# A minibinder against segregation and condensation protein B

The binder covers a largely helical surface of segregation and condensation protein B from Eubacteriales. An exposed helix face and a neighbouring loop present aromatic and aliphatic side chains, bordered by charged ones. The 68-residue binder lays its second helix along this surface, while its first helix and the loop between them lie to one side.

Target sequence, possibly one domain of the protein: MNLDSAMEALLFVSGNPLTLEDLAQALDVSMLEITAAAQHLQQNYETRQSGLRVLIFEDKVQLATRPEYGEVIERWLTPQKRQALSQSAMETLSIIAYRQPITRADVEAIRGVKCEYALSVLQRHNLVMAVGRKDTLGRPVLYGTTDDFLRYFNLRTLEDLPGREELIKAPGETPILEEPPEEEPELA

Starting binder: SKREELARELRRIVRRFRDFEDGRFVAVLIRVILRLLQRSKGVKLSEEEFERIVEEAFEDYERRRRRR

Predicted structure:
Amino acid sequence: MNLDSAMEALLFVSGNPLTLEDLAQALDVSMLEITAAAQHLQQNYETRQSGLRVLIFEDKVQLATRPEYGEVIERWLTPQKRQALSQSAMETLSIIAYRQPITRADVEAIRGVKCEYALSVLQRHNLVMAVGRKDTLGRPVLYGTTDDFLRYFNLRTLEDLPGREELIKAPGETPILEEPPEEEPELA
Amino acid sequence: SKREELARELRRIVRRFRDFEDGRFVAVLIRVILRLLQRSKGVKLSEEEFERIVEEAFEDYERRRRRR
Repeated sequence: MNLDSAMEALLFVSGNPLTLEDLAQALDVSMLEITAAAQHLQQNYETRQSGLRVLIFEDKVQLATRPEYGEVIERWLTPQKRQALSQSAMETLSIIAYRQPITRADVEAIRGVKCEYALSVLQRHNLVMAVGRKDTLGRPVLYGTTDDFLRYFNLRTLEDLPGREELIKAPGETPILEEPPEEEPELA
Repeated sequence: SKREELARELRRIVRRFRDFEDGRFVAVLIRVILRLLQRSKGVKLSEEEFERIVEEAFEDYERRRRRR
């Protein structure tokens, strides 16, 4: 068995740091042998100028990308995430940003349409999260934005949202702007 | 008119916008802010009026952004 190649395979499949002890046991070799193999694998990656590297720290070994490619990787991942949101989702996100903590029903009242799908998309992207429950009948979930939201809009804090302090919901701001959707139980 | 007052308030808020990276999000923010202002002040706008006010505010933002 090629020890270096076996170690490489385990590091790749794991995706997380593995202890030298676990590697030695899994590959049935001594701690001296596994430590030497880790160092040899690390040198091999450096010599062939791989996009990957082997990190050795304390009792652990990890396969990782090289620091010099961090900017390229970040650009690759960032545009893909940003392009995933529709205008509907961005509108829902922005309303939550300005009016949080806020329920889904209140967001729908502002938008005039159902937003369950948009909300699920925003939660999946970790841009909004449940931050509590409203103390009213039904105890509906209250939503707020996450730190990922700040990064999405390239903001340092929520205070960077212009006019937020002026747009926070005030008591009585909507003298029945959202009447019950014409409940025409007219089915008759 | 209340519509002119609404448009002025929107532009006042938009003039405090920082240089955002994506104009698409700026356009969405302007639309959302206008909707929130409508609810706060109880002003009804036709679709045509809404879009005109949004467009004017966005153009003002773009003009000021380019001068910086």

All structures and binding changes here come from computation, and none has been observed experimentally. Each candidate is built on and compared with the template, the best design up to that point. Substitutions come in groups, so individual explanations are inferences. Residues belong to the binder unless assigned to the target.

## Helix 2 and the periphery

The first candidate changes Phe25 to Ile, Arg39 to Tyr and Ser40 to Asp. Phe25 rests against target Met90 and Phe153, and Ser40 has no steady partner. Arg39 touches target Ile110 and hydrogen-bonds to the backbone of target Ala109, but lies near the like charge of target Arg99. These substitutions are predicted to strengthen binding, and the candidate becomes the template. Ile25 keeps target Phe153, Tyr39 covers target Ala109 and Ile110, and Asp40 forms a salt bridge with target Arg99. Trading repulsion for attraction plausibly helps.

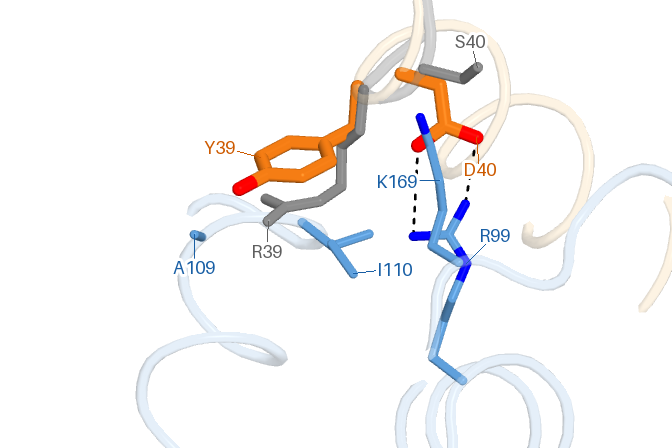
Arg39 to Tyr and Ser40 to Asp near target Arg99, Ala109, Ile110 and Lys169, with old side chains gray, new ones orange and target residues blue. Dashes in these pictures mark polar contacts in a single prediction; the text counts only contacts that most of the models share.

Next come Lys2 to Met, Glu9 to Ala and Lys44 to Gln. Neither lysine engages the target, while Glu9 sits near the similarly charged target Glu166. Bearing these substitutions, the binder is expected to bind with about unchanged strength, so the template stays. None of the new residues finds a partner, and removing the repulsion brings no evident gain.

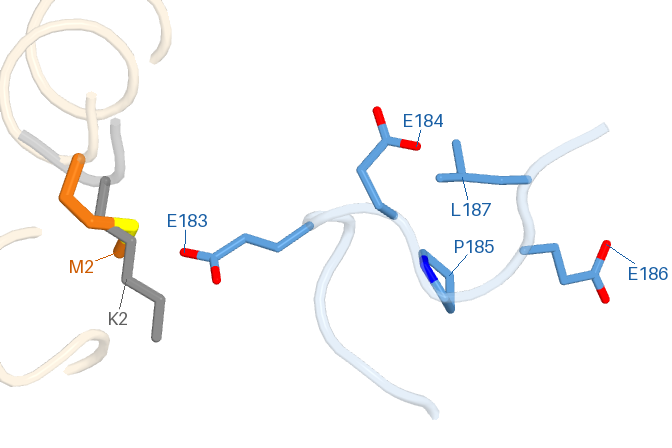
Lys2 to Met, shown with target residues Glu183 through Leu187.

## The central helix face

Ile13 to Ala, Arg24 to Tyr, Leu29 to Gln and Leu36 to Lys are tried together. Ile13 grazes target Pro162, Gly163 and Glu166, and Arg24 is free. Leu29 meets target Phe153 and Pro162, while Leu36 nestles among target Tyr98, Arg99, Ile110 and Leu167. Predicted binding deteriorates sharply, and the complex cannot be modelled reliably. Polar groups at two greasy sites are likely causes, especially a lysine beside target Arg99.

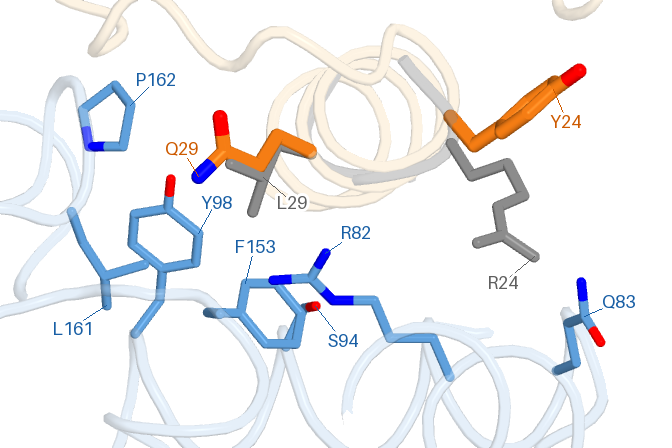
Arg24 to Tyr and Leu29 to Gln, overlaid on the earlier pose with target Arg82, Tyr98, Phe153 and Pro162.

Another candidate changes Phe17 to Met, Val32 to Ala and Glu62 to Leu. Phe17 touches target Pro162, Val32 touches target Glu91, Ser94, Ile95 and Tyr98, and Glu62 has no partner. Versus the template, this variant is probably the stronger binder in the model, and it takes over. Met17 keeps the proline, Ala32 retains only target Ser94, and Leu62 stays free. Ile13 now settles against target Pro162 and Gly163. A smaller residue at 32 may let the helices sit together more comfortably.

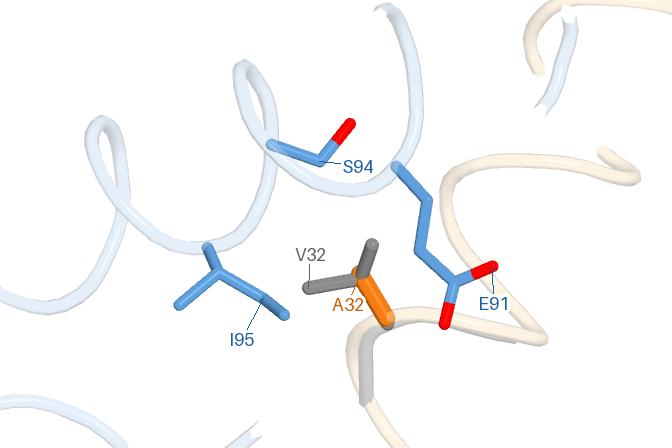
Val32 to Ala opposite target Glu91, Ser94 and Ile95.

Glu21 to Met, Ala32 to His and Tyr39 to Leu alter a free loop residue, the contact with target Ser94, and the cover over target Ala109 and Ile110. Together they are predicted to weaken binding greatly, leaving no trustworthy pose. Histidine may simply be too large for position 32, which directly faces the target helix.

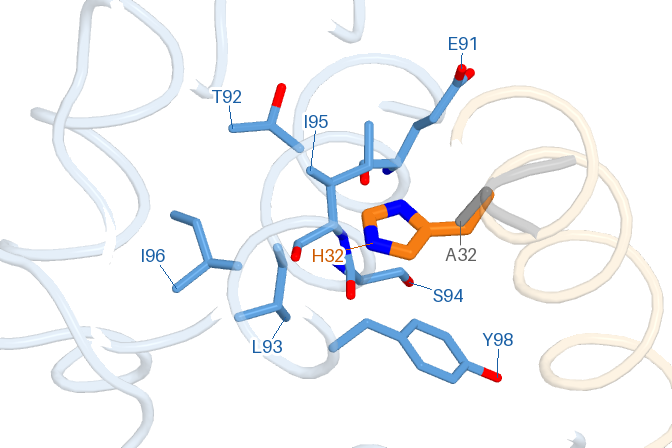
Ala32 to His, overlaid on the earlier pose with target Glu91, Ser94, Ile95 and Tyr98.

## The binder loop and adjoining helices

The next set is Glu21 to Ile, Arg24 to Glu and Arg31 to Tyr. Only Arg31 has steady partners, touching target Gln87 and forming a salt bridge with target Glu91. So substituted, the binder is predicted to bind much less strongly. The pose moves, Ile21 reaches target Leu155, Glu24 stays free, and Tyr31 only brushes target Gln87. The lost salt bridge is a reasonable suspect.

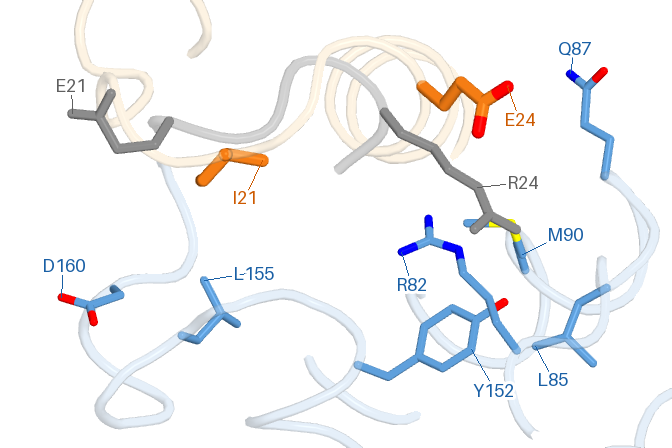
Glu21 to Ile and Arg24 to Glu, with target Arg82, Met90 and Leu155.

Arg18 to Ile and Glu21 to Arg replace unengaged residues, alongside Val28 to Leu at target Met90 and Leu36 to His in the pocket by target Tyr98. Modelled binding falls steeply, and no dependable placement emerges. Leucine may crowd position 28, and a polar ring probably suits the pocket poorly.

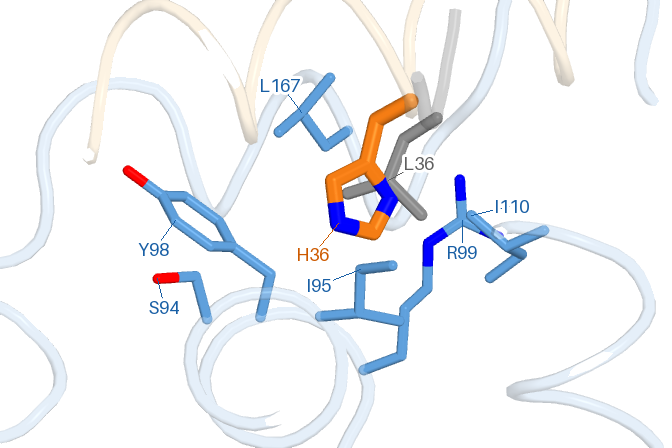
Leu36 to His among target Ile95, Tyr98, Arg99, Ile110 and Leu167.

Glu21 to Ile returns with Arg24 to Ile, Leu29 to Glu and Leu36 to Met, again pairing free positions with the leucines that flank target Tyr98. Against the template, this is probably a far weaker binder, as computed. Glu29 hydrogen-bonds to target Tyr98 but loses target Phe153, and Met36 trades target Ile110 for Ile95. The isoleucines contribute little, and Ile13 and Phe20 lose their contacts. One hydrogen bond is unlikely to repay burying a carboxylate.

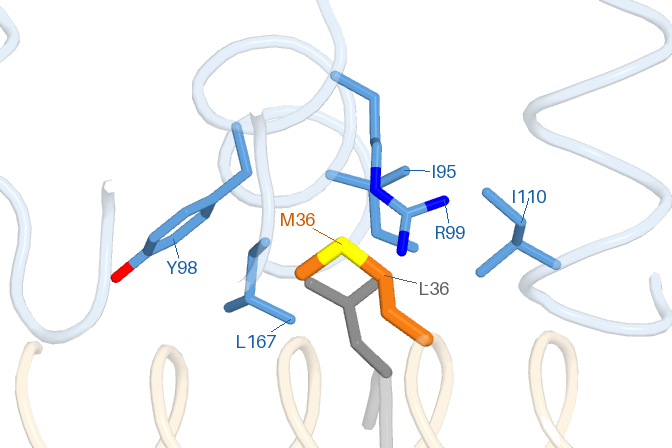
Leu36 to Met with target Ile95, Tyr98, Arg99, Ile110 and Leu167.

Another set joins Glu21 to Ile with Ile25 to Met, Ile33 to Val and Asp40 to Glu. Ile25 touches target Phe153, Ile33 touches target Tyr98 and Leu167, and Asp40 pairs with target Arg99. These changes are predicted to weaken binding severely. Those contacts all survive, Met25 adds target Met90 and Tyr152, and Ile21 reaches target Leu155. However, the binder shifts and Leu29 leaves target Pro162, so the longer side chains may displace it.

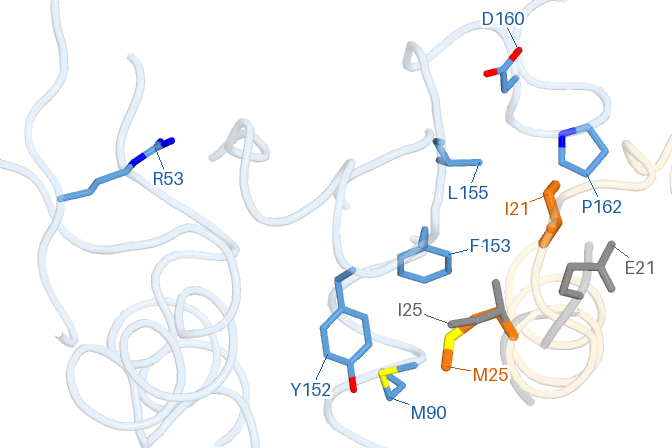
Ile25 to Met and Glu21 to Ile near target Met90, Tyr152, Phe153 and Leu155.

Phe20 to Leu, Glu21 to Asp and Leu37 to Ala shrink three residues, of which Phe20 touches target Leu155 and Leu37 touches target Leu167. With them, the binder is expected to bind less strongly. Leu20 and Asp21 merely skim target Leu155 and Asn154 respectively, and Ala37 reaches nothing. Lost hydrophobic contact is the simplest reading.

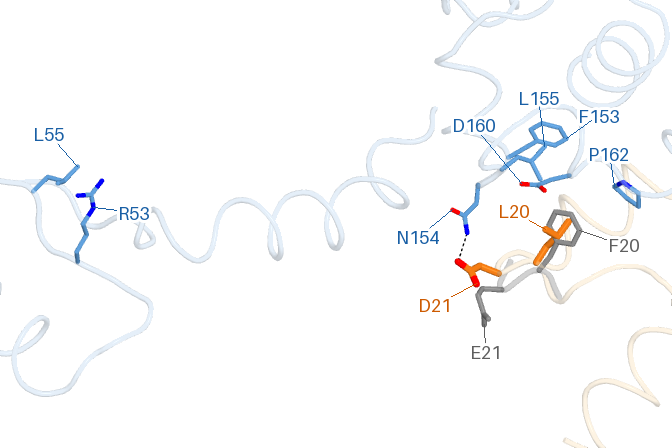
Phe20 to Leu and Glu21 to Asp near target Asn154, Leu155 and Pro162.

Arg18 to Gly and Asp22 to Asn change free residues, while Ile25 to Pro changes a partner of target Phe153. Predicted binding deteriorates markedly. Pro25 keeps that partner, Asn22 grazes target Asn154, and Ile13 loses target Gly163. Such small contact changes explain little, but glycine and proline could destabilize the binder's helices.

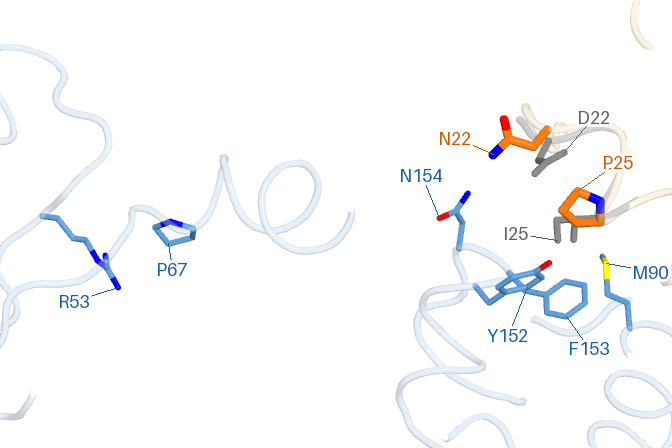
Ile25 to Pro and Asp22 to Asn with target Met90, Phe153 and Asn154.

In Arg12 to Leu, Met17 to Leu and Glu21 to Gln, the old residues respectively brush target Glu166, touch target Pro162 and stand free. Relative to the template, the model makes this probably the weaker binder. Leu17 holds the proline, but Leu12 and Gln21 have no partners, and Ile13 comes off target Pro162 and Gly163. Helix 1 seems less well seated.

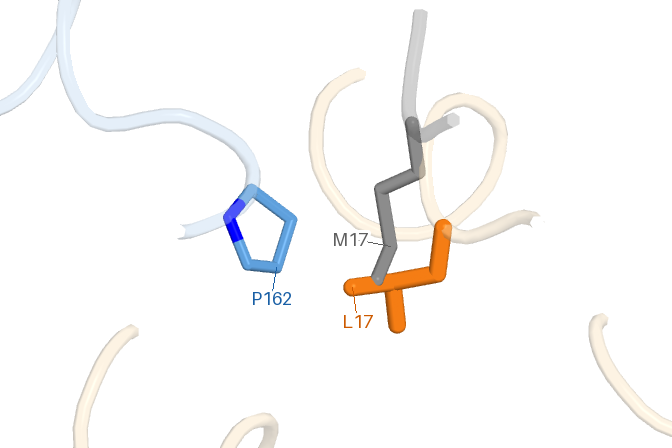
Met17 to Leu beside target Pro162.

Phe20 to Trp, Glu21 to Tyr and Leu29 to Tyr put large rings at the target Leu155 contact, the free loop position, and the site between target Phe153 and Pro162. They are predicted to weaken binding substantially. Trp20 adds target Asn154 and Asp160, Tyr21 hydrogen-bonds to that aspartate's backbone, and Tyr29 adds target Leu161. Yet the pose changes, detaching Ile13 from target Pro162 and Ala32 from target Ser94. The bulk may prop the interface open.

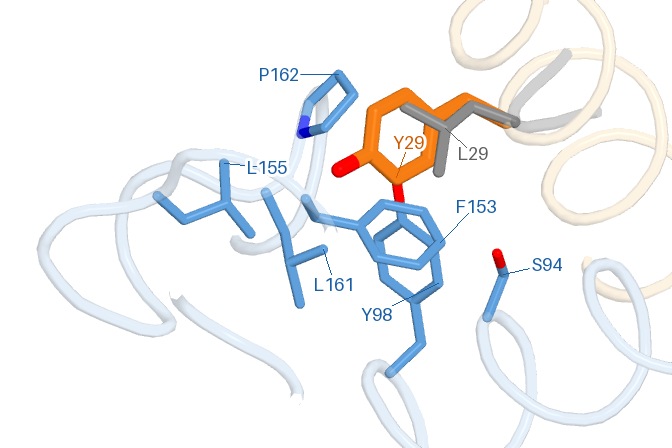
Leu29 to Tyr with target Tyr98, Phe153, Leu161 and Pro162.

## The flanks of helices 1 and 2

Arg24 to Gln, Val28 to Lys and Arg35 to Val affect a free residue, the target Met90 contact and a salt bridge to target Glu91. Carrying them, the binder is computed to bind far less strongly. Lys28 still meets the methionine, but the bridge disappears and the shifted Tyr39 leaves target Ala109. Both crowding at 28 and the lost charge pair could contribute.

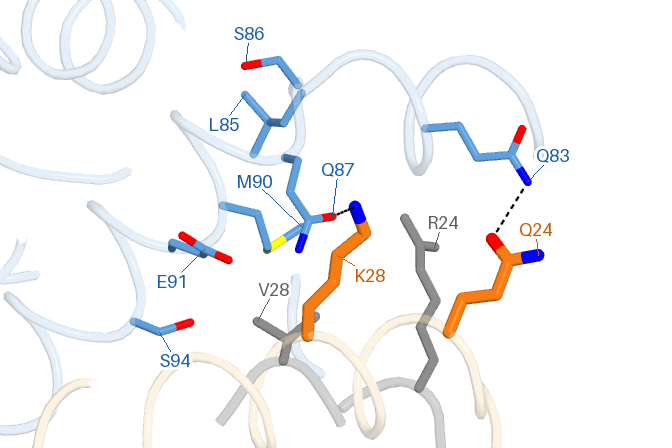
Val28 to Lys and Arg24 to Gln near target Gln87, Met90, Glu91 and Ser94.

The next candidate changes Arg12 to Asn, Ile13 to Arg, Gly23 to Val and Arg24 to Phe. Arg12 skims target Glu166, Ile13 lies against target Pro162 and Gly163, and the others are unengaged. Predicted binding drops heavily. Phe24 finds target Arg82 and Met90, but the binder moves, Arg13 hardly reaches the proline, and Leu37 loses target Leu167. Arginine is probably a poor substitute for compact nonpolar contact at 13.

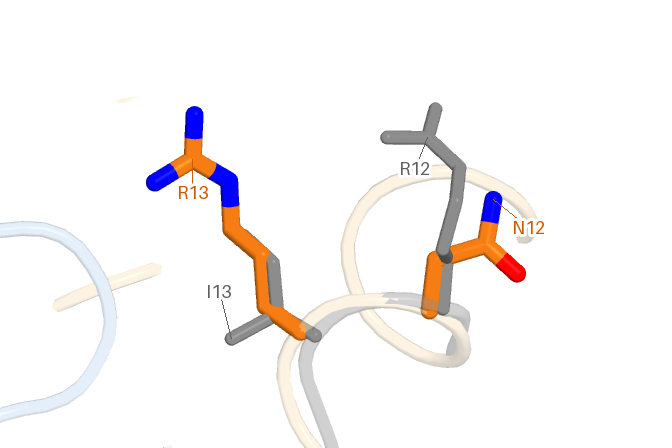
Ile13 to Arg and Arg12 to Asn, with no target residue near enough to be drawn.

Glu9 to Lys accompanies Phe20 to Met, Val28 to Ser and Leu36 to Ile. Glu9 has no steady partner, Phe20 touches target Leu155, Val28 touches target Met90, and Leu36 fills the pocket by target Tyr98. Versus the template, this is probably the stronger binder by prediction, and it is carried forward. In an adjusted pose, Lys9 meets target Glu166, Met20 moves to target Pro162, and Ser28 keeps target Met90 while hydrogen-bonding to target Ser94. Ile36 retains target Tyr98 and Arg99, Leu29 gains target Tyr98, and Ala32 gains target Ile95. A small polar residue at 28 may allow a snugger fit.

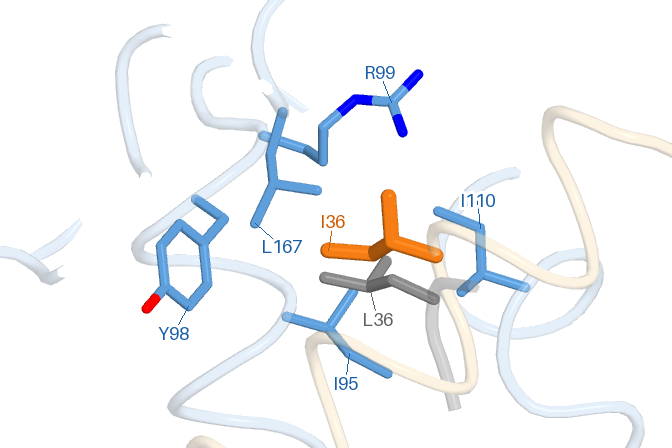
Leu36 to Ile with target Ile95, Tyr98, Arg99, Ile110 and Leu167.

Ile13 to Val, Ile25 to Thr, Leu29 to Met and Lys41 to Asn follow. The first three old residues cover target Tyr98, Phe153, Pro162 and Gly163 between them, while Lys41 grazes target Leu177. These substitutions are predicted to weaken binding greatly. The hydrophobic sites keep their partners, but the pose shifts, breaking the Ser28 hydrogen bond and separating Lys9 and Met20 from their previous partners. Exact side-chain shape appears to matter.

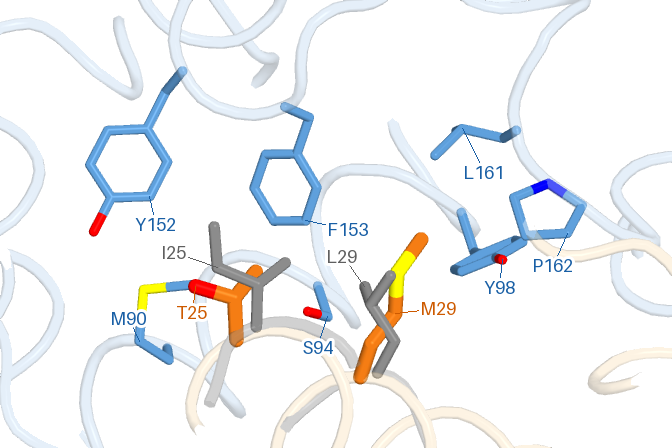
Leu29 to Met and Ile25 to Thr with target Met90, Tyr98, Phe153 and Pro162.

Ser28 to Pro, Leu37 to Val, Tyr39 to Trp and Lys41 to Asp alter the hydrogen bond to target Ser94 and the contacts with target Leu167, Ala109, Ile110 and Leu177. Bearing them, the binder is expected to bind less strongly. Trp39 preserves its contacts and Pro28 keeps target Met90, but the hydrogen bond is gone, Val37 scarcely reaches target Leu167, and Asp41 is free. Proline may also strain the helix.

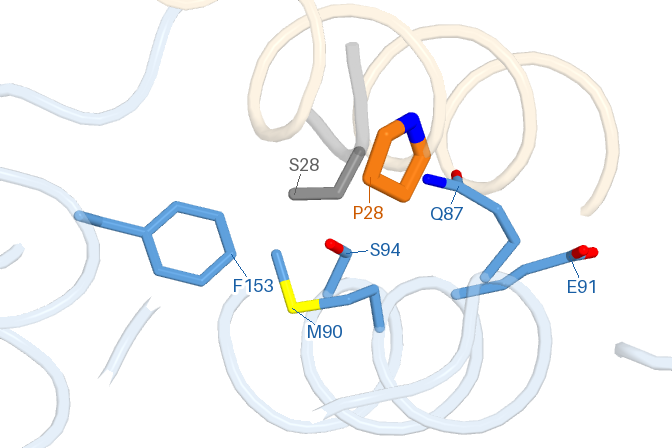
Ser28 to Pro with target Gln87, Met90, Glu91, Ser94 and Phe153.

## The whole interface

The best design is the template that introduced Lys9, Met20, Ser28 and Ile36, and it inherits Met17, Ile25, Ala32, Tyr39, Asp40 and Leu62. It is predicted to bind far better than the starting binder, with a confidently modelled interface.

Final binder: SKREELARKLRRIVRRMRDMEDGRIVASLIRAILRILQYDKGVKLSEEEFERIVEEAFEDYLRRRRRR

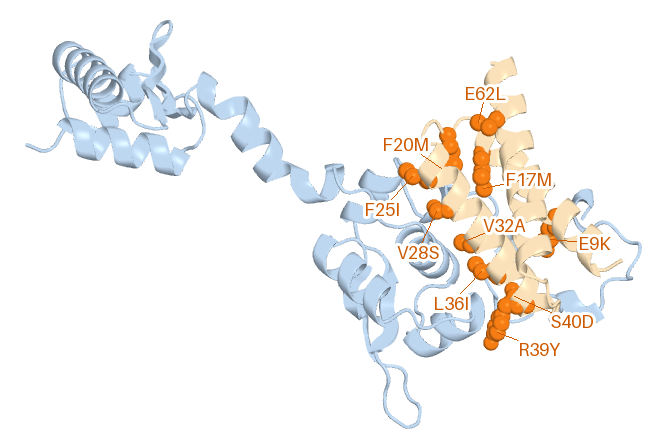
The final complex, with the target pale blue, the binder pale orange and side chains that differ from the start as orange spheres.

The predictions favor a closely fitted aliphatic core: Ile25 and Leu29 at target Phe153, Ile33 and Ile36 around target Tyr98, and Leu37 reaching target Leu167. They favor small residues against the target helix, with Ser28 hydrogen-bonding to target Ser94 and Ala32 beside it. Ile13, Met17 and Met20 surround target Pro162, and Tyr39 covers target Ala109 and Ile110.

At the rim, the favored charges are complementary: Arg31 and Arg35 for target Glu91, Asp40 for target Arg99, and Lys9, Arg12 and Arg16 toward target Glu166.

The predictions disfavor candidates with polar or charged residues at 29 or 36, bulk at 28, 29 or 32, a shortened side chain at 37, or proline in helix 2. Every candidate replacing Glu21 also fares worse, although it lacks a steady partner in those templates and is never changed alone. Extra contacts seem to offer little when they unseat this core.